The target is a DUF6795 domain-containing protein from Rheinheimera, or possibly one domain of it.

Target sequence: MLGWLKSYDVHLSPEIKGKIMLNGKPLAGVTIYRSMDYHHEYVDSTISLDDGAFNLPMKNIKSRLPGNKLDQSTLRLVISTEYLGKEYLIWYSTTPSIEPHQSYIEKLAEVNCDLTSPELIHEFINYEYPNFPHSVHSICRWQ

Starting binder sequence: QVLYFNNDLAELLMMINYLLRKQQAPDGKHEFDAVDKDGDRYVVYAYVNQERGRPWIRYAVVKVDQ

The two are predicted to dock like this:
């Protein structure tokens, strides 16, 4: 009986594991902000450790909104920090998918950021839809 | 142009999202016609906006009744 409403698991963010540096040196005690937006904004934060390490947990929610074809919001994931009055973009991605992306899981498990590095647009493999690479804005570097 | 997809709405939206990014599509409303494997027709509206100077796109998918 479909008189009850279908509920979807929405993957807002994988676990984040990273390090923050300033000109090659660990940057301790800075706040790392995460904003997860899917119809509503979910926010949390953490503080970098003495070795510059930071961690944020995986976040999933239950929602019935994916069933509404007339209002298909994208998921937006933003990770940032502020240092000496300037904002730095650790990660900016949007996706029309509510499912986990394996490349996001992999890249966000090892986020190496130096605040001296310029922001770039990164293209990552989309394992789920290989013809449509992911686009991510970040000061961080992989490989 | 008319887009063809394998009855996977996420595939369709991923395709449109990629096209808009590659074209550096301007802010505002964009329309795409799509057809699935069963021949059913759809219109996808994409609303391109900027957030913190980076694209953020919202979609509406409307099935075209006969």
């Amino acid at each position: 009986m479909l008189g009850w409403l279908k509920s979807y698991d929405v993957h807002l963010s994988p676990e984040i594991k990273g390090k923050i540096m300033l000109n090659g040196k660990p940057l301790a005690g800075v706040t790392i902000y995460r904003s997860m937006d899917y119809h509503h904004e979910y926010v949390d934060s953490t503080i970098s450790l003495d070795d510059g390490a930071f961690n944020l947990p995986m976040k999933n929610i239950k929602s019935r909104l994916p069933g509404n074809k007339l209002d298909q919001s994208t998921l937006r994931l933003v990770i940032s920090t502020e240092y000496l009055g300037k904002e730095y973009l650790i990660w900016y991605s949007t996706t029309p998918s509510i499912e986990p992306h394996q490349s996001y899981i992999e890249k966000l498990a090892e986020v190496n950021c130096d605040l001296t590095s310029p922001e770039l647009i990164h293209e990552f493999i989309n394992y789920e839809y290989p013809n449509f690479p992911h686009s991510v804005h970040s000061i961080c570097r992989w490989q | 142009q008319v887009l063809y997809f394998n009855n996977d709405l996420a595939e369709l939206l991923m395709m449109i999202n990629y096209l808009l990014r590659k074209q550096q599509a301007p802010d505002g409303k964009h329309e795409f016609d799509a057809v699935d494997k069963d021949g059913d027709r759809y219109v996808v509206y994409a609303y391109v906006n900027q957030e913190r100077g980076r694209p953020w796109i919202r979609y509406a998918v409307v099935k075209v009744d006969q």

All structures and outcomes here come from computational prediction, not laboratory measurement.

## Variant 1

Binder strand residues Ile57 and Tyr59 hydrogen-bond through their backbones to target Thr74 and Gln72, and Tyr59 rests against target Thr74 and Pro96. What do I57E and Y59H do?

Prediction: Binding is essentially unchanged, and the start remains the running best. Glu57 adds a hydrogen bond to target Thr94, while His59 loses the ring packing. Both keep their backbone bonds, which may matter more.

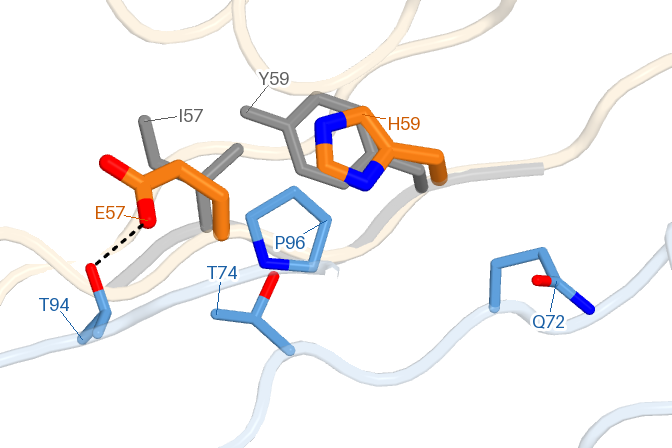
Y59H and I57E with target Gln72, Thr74, Thr94 and Pro96, showing old side chains in gray, new ones in orange and target residues in blue. In every panel, a dashed line is a polar contact in that particular model; the text follows the consensus of the predictions, so the two can differ.

## Variant 2

The binder's helical Glu11 touches target Tyr129, and strand residue Pro55 bonds through its backbone to target Tyr92. How do E11D and P55I fare?

Prediction: The modelled interface holds steady. Both contacts survive, so neither seems to require the original side chain.

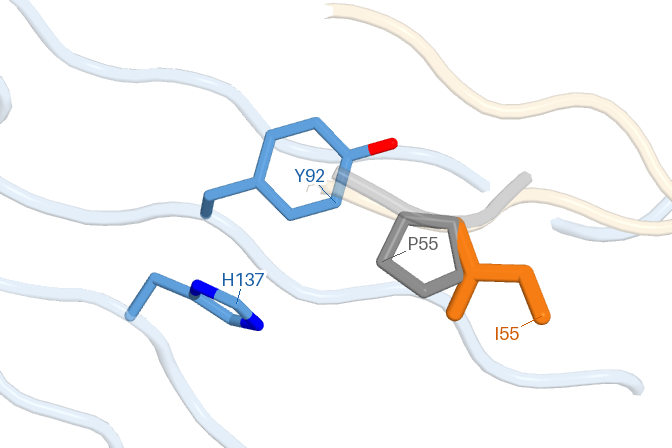
P55I with target Tyr92 and His137.

## Variant 3

Binder loop residue Arg52 contacts target Val78 and Glu87. Nearby, Arg54 lies against target Leu89, Tyr92 and His137 and pairs with Glu119. What follows from R52K and R54Y?

Prediction: Expected affinity stays about level. Lys52 makes no lasting contact, but Tyr54 covers the same patch and hydrogen-bonds to target Glu119, suggesting that neither salt bridge is essential.

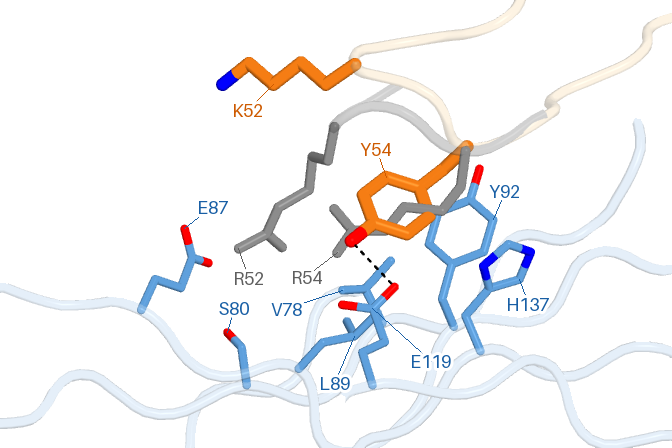
R54Y and R52K with target Glu87, Leu89, Tyr92, Glu119 and His137.

## Variant 4

Binder Pro55 bonds to target Tyr92, while Trp56 lies against target Asp37, Arg76 and Thr94 and hydrogen-bonds to Thr74. What happens with P55L and W56V?

Prediction: The modelled interface deteriorates. Both new residues only graze the target, and binder positions 54 and 55 lose their backbone bonds to target Tyr92. Valine is probably too short to replace tryptophan, though Leu55 may contribute.

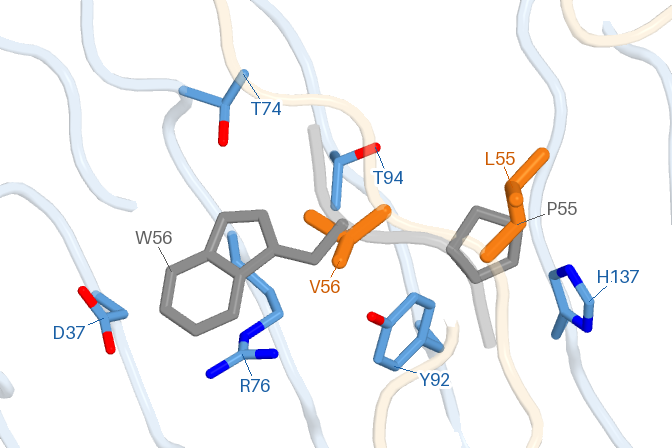
W56V and P55L with target Asp37, Thr74, Arg76, Tyr92 and Thr94.

## Variant 5

The binder's helical Lys22 brushes target Glu123, and Ile57 holds target Thr74 through its backbone. Do K22M and I57Y matter?

Prediction: Binding is about the same. Met22 has no stable partner, and Tyr57 keeps the backbone bond, which needs no particular side chain.

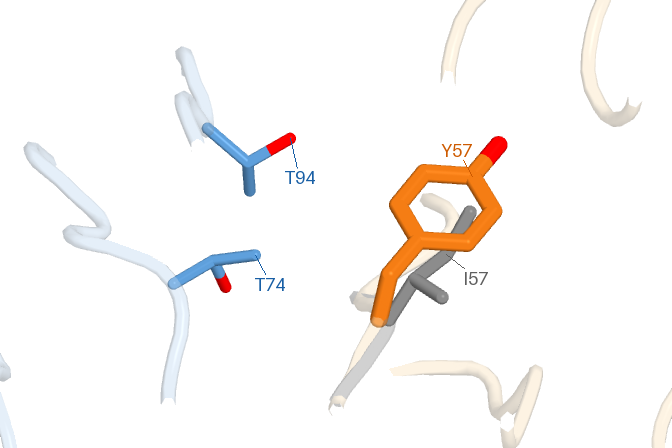
I57Y with target Thr74 and Thr94.

## Variant 6

Binder Leu9, in the helix, touches target Lys69, and Arg58, on the strand, forms a salt bridge with target Asp71. What about L9T and R58K?

Prediction: Affinity is expected to change little. Both contacts disappear, so they appear dispensable.

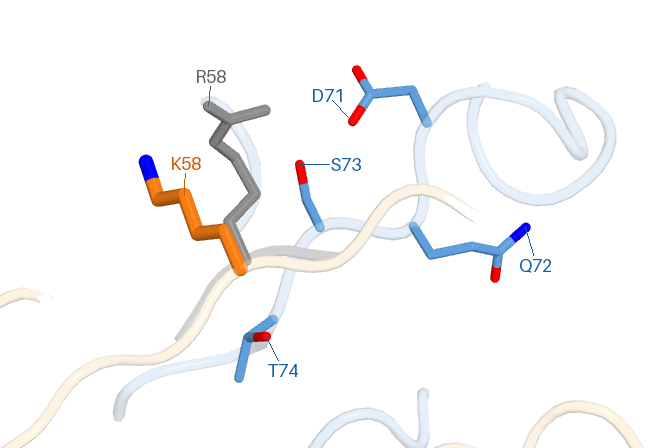
R58K with target Asp71, Gln72, Ser73 and Thr74.

## Variant 7

Met14 on the binder's helix sits against target Pro96, Tyr129 and Phe132. What does M14F do?

Prediction: This mutation is expected to enhance affinity, and the variant becomes the running best. Phe14 keeps all three partners and also reaches target Ser97 and His134. A broad, rigid ring probably fills this largely aromatic pocket better than flexible methionine.

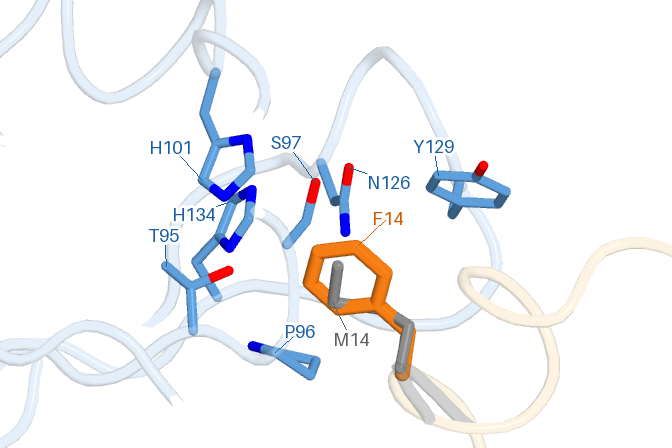
M14F with target Pro96, Ser97, Tyr129 and His134.

## Variant 8

Binder Tyr59 rests on target Thr74 and Pro96 and pairs its backbone with Gln72. What if Y59F removes its hydroxyl?

Prediction: Binding is effectively unchanged. Phe59 loses target Thr74 but keeps the other two contacts, so the hydroxyl seems unnecessary.

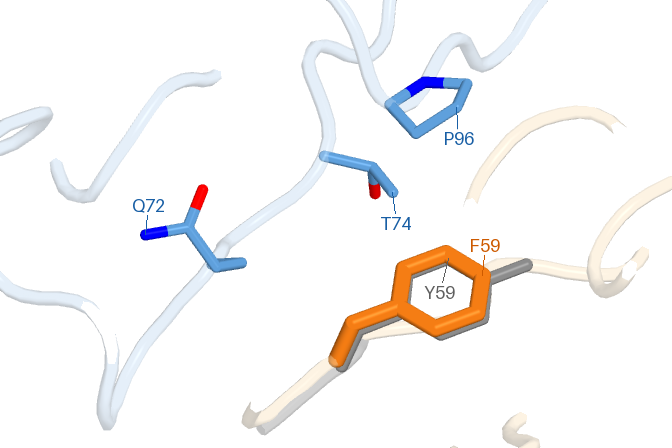
Y59F with target Gln72, Thr74 and Pro96.

## Variant 9

The binder's helical Met15 touches target Phe132, and strand residue Glu51 touches target Arg76. How do M15A and E51I compare?

Prediction: The modelled interface is neither better nor worse. Even alanine reaches target Phe132, while Ile51 only skims Arg76. Neither original side chain looks critical.

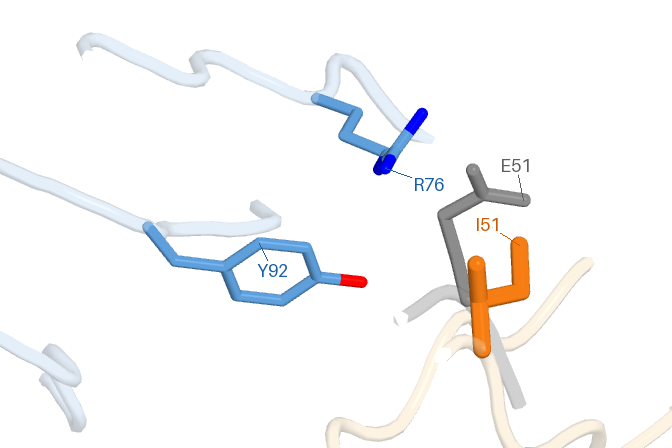
E51I with target Arg76 and Tyr92.

## Variant 10

In the running best, binder Glu11 touches target Tyr129 and Lys22 forms a salt bridge with target Glu123. What comes of E11P and K22R?

Prediction: Binding is reduced. Pro11 still touches target Tyr129, but binder Asp8 stops packing there and the salt bridge disappears. Proline lacks a backbone NH and may disturb the helix, although its effect cannot be separated from that of Arg22.

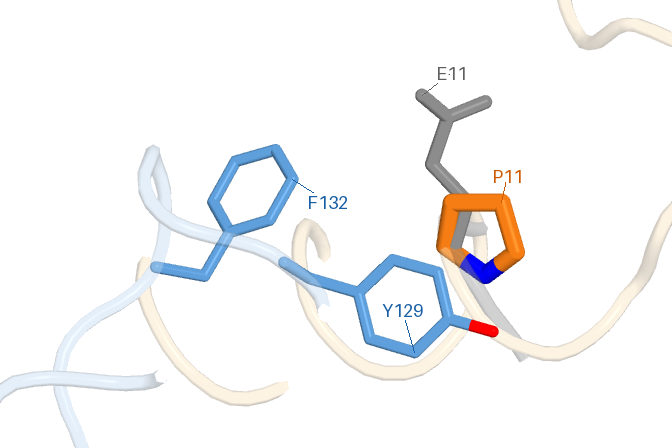
E11P with target Tyr129 and Phe132.

## Variant 11

Binder Glu51 lies against target Arg76. What does E51V do alone?

Prediction: Expected affinity hardly moves. Val51 makes only glancing contact with target Arg76 and Tyr92, again suggesting that the acid is optional.

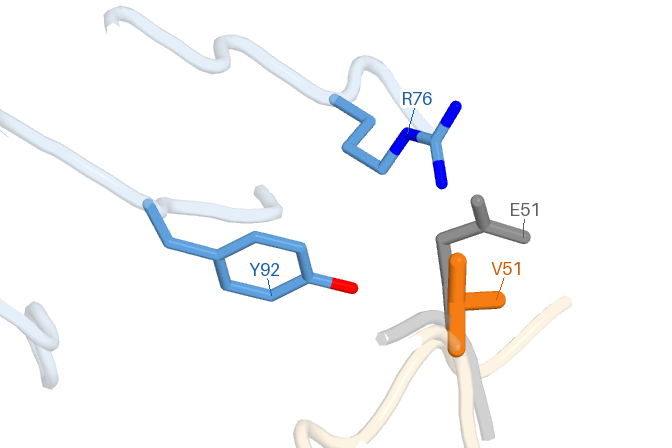
E51V with target Arg76 and Tyr92.

## Variant 12

Binder Arg52 forms a salt bridge with target Glu87. What happens when R52Q removes the charge?

Prediction: Binding stays much the same. Gln52 finds no steady partner, so this loop's charge pair probably contributes little.

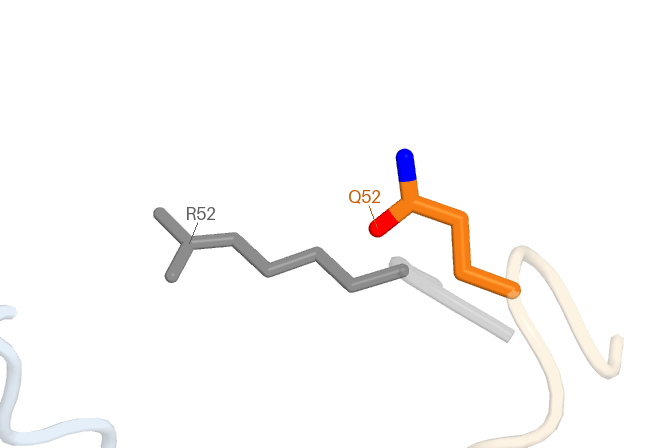
R52Q, with the old binder laid onto the new pose and no target residue near enough to draw.

## Variant 13

Binder Trp56 hydrogen-bonds to target Thr74 and lies against Arg76 and Thr94, while Ile57 bonds to that same Thr74 through its backbone. What do W56F and I57T bring?

Prediction: The modelled interface improves, making this the running best. Phe56 nestles against target Thr74 and Arg76, and Thr57 keeps the backbone bond. The contacts do not clearly explain the gain, and neither mutation can be credited alone.

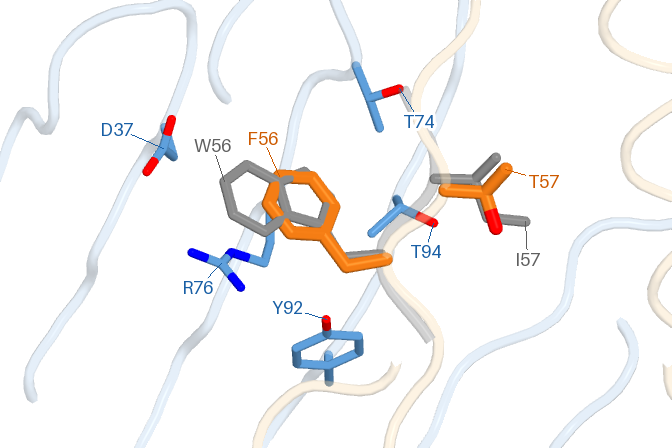
W56F and I57T with target Thr74, Arg76 and Thr94.

## Variant 14

On the binder's helix, Ala10 touches target Tyr129 and Asn17 now has no stable partner. How do A10P and N17H fare?

Prediction: Binding is roughly unchanged, so the pair is not kept. His17 hydrogen-bonds to the backbone of target Thr94 and packs against Thr94 and Pro96, without a net gain. Pro10 keeps its contact and may be tolerated because it is so near the helix's start.

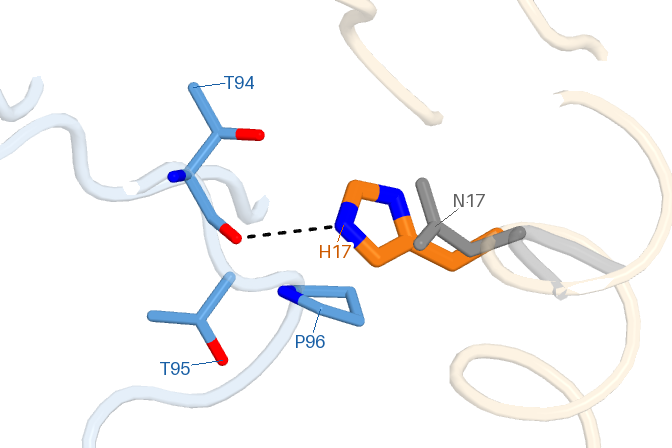
N17H with target Thr94, Thr95 and Pro96.

## Variant 15

Binder Asn17 still lacks a partner, and Phe56 rests on target Thr74 and Arg76. What if N17H comes with F56R?

Prediction: Binding is improved, and both mutations join the running best. His17 again engages target Thr94 and Pro96, adding a bond to the threonine's side chain. Arg56 forms a salt bridge with target Asp37 and hydrogen-bonds to Ser73, Thr74 and the Asp37 backbone, despite the like charge of target Arg76 nearby. A long hydrogen-bond donor plausibly suits this polar patch, though His17 may share the credit.

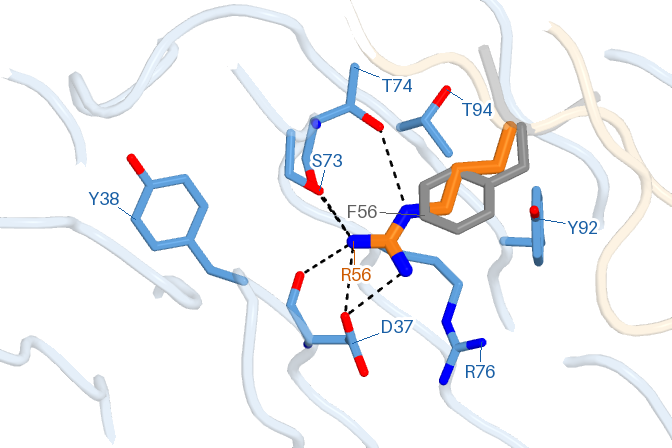
F56R with target Asp37, Ser73, Thr74, Arg76 and Thr94.

## Variant 16

Binder Phe14 contacts target Pro96, Ser97, Tyr129, Phe132 and His134, with Met15 also touching that phenylalanine. What do F14D and M15L do?

Prediction: The pair is expected to reduce affinity. Asp14 hydrogen-bonds to target Asn126 but retains only Tyr129 of its former partners, while Leu15 keeps its contact. A small, charged side chain in the aromatic pocket is the likelier cause.

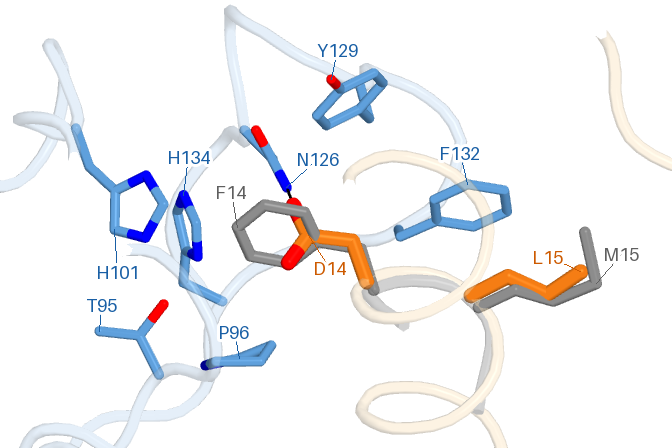
F14D and M15L with target Pro96, Asn126, Tyr129, Phe132 and His134.

## Variant 17

The binder's helical Arg21 pairs with target Glu123 and touches Ser135. What follows from R21Q?

Prediction: The modelled interface is comparable. Gln21 hydrogen-bonds to target Ser135, and binder Lys22 takes over the salt bridge, perhaps compensating.

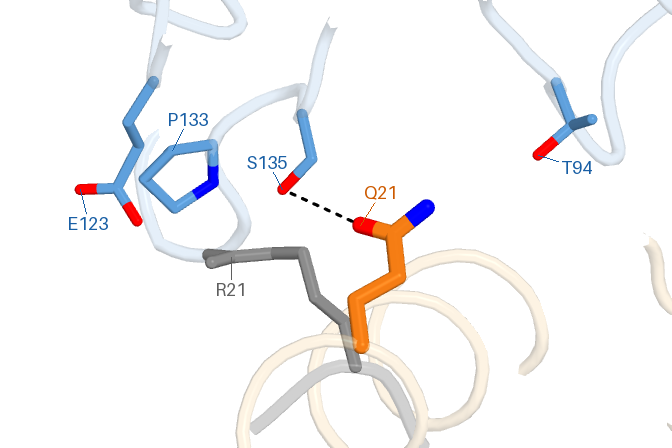
R21Q with target Glu123, Pro133 and Ser135.

## Variant 18

Binder Met15 touches target Phe132, and Glu51 now forms a salt bridge with target Arg76. How do M15Y and E51Y fare?

Prediction: Binding is reduced. Tyr15 keeps its contact and Tyr51 packs against target Arg76, Val78 and Tyr92, but binder Arg54 and Arg56 each lose a hydrogen bond. Since isoleucine and valine are tolerated at 51, a bulky ring may crowd the neighbouring strand, although Tyr15 could also be responsible.

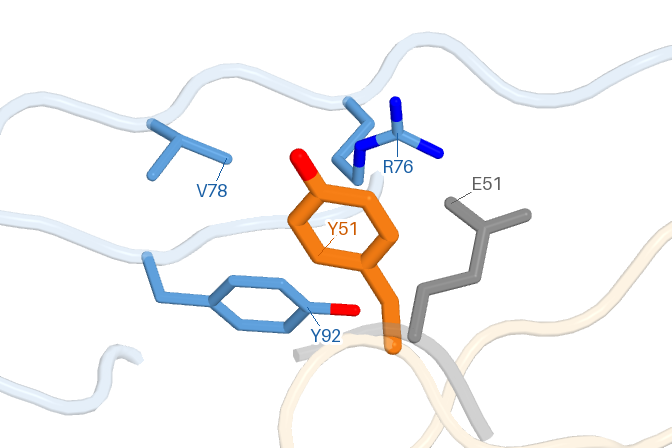
E51Y with target Arg76, Val78 and Tyr92.

## The overall best

Variant 15 carries M14F, N17H, W56R (by way of phenylalanine) and I57T. Its predicted binding is far better than the start's, with a confidently modelled interface.

Final binder sequence: QVLYFNNDLAELLFMIHYLLRKQQAPDGKHEFDAVDKDGDRYVVYAYVNQERGRPRTRYAVVKVDQ

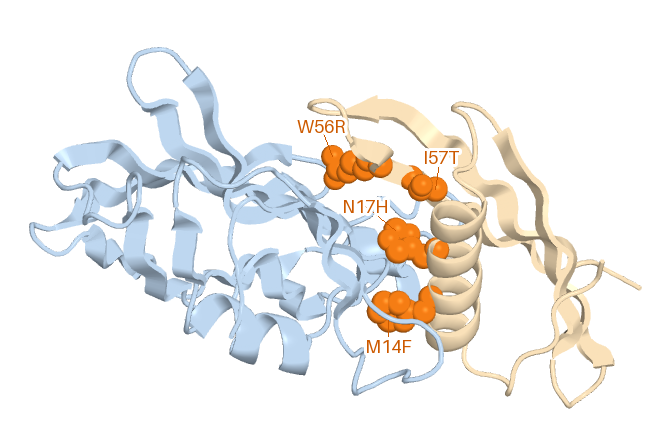
The final complex, with the target pale blue, the binder pale orange and side chains that differ from the start as orange spheres.

## What this target wants

The predictions favor a helix and a strand working together. On the binder's helix, position 14 suits an aromatic ring amid target Pro96, Tyr129, Phe132 and His134, supported by packing from Leu13 and Tyr18. On the strand, positions 55, 57, 59 and 61 make backbone hydrogen bonds to target Tyr92, Thr74, Gln72 and Lys69, and several side chains serve at 57 and 59.

Binder position 56 favors a large residue, with arginine reaching target Asp37 doing best when combined with histidine at 17 against target Thr94. Position 54 accepts arginine or tyrosine across target Leu89, Tyr92 and His137. The individual salt bridges from binder positions 21, 51, 52 and 58 appear optional.

The predictions argue against aspartate at 14, valine at 56, proline at 11 and tyrosine at 51, though each appears only alongside another mutation.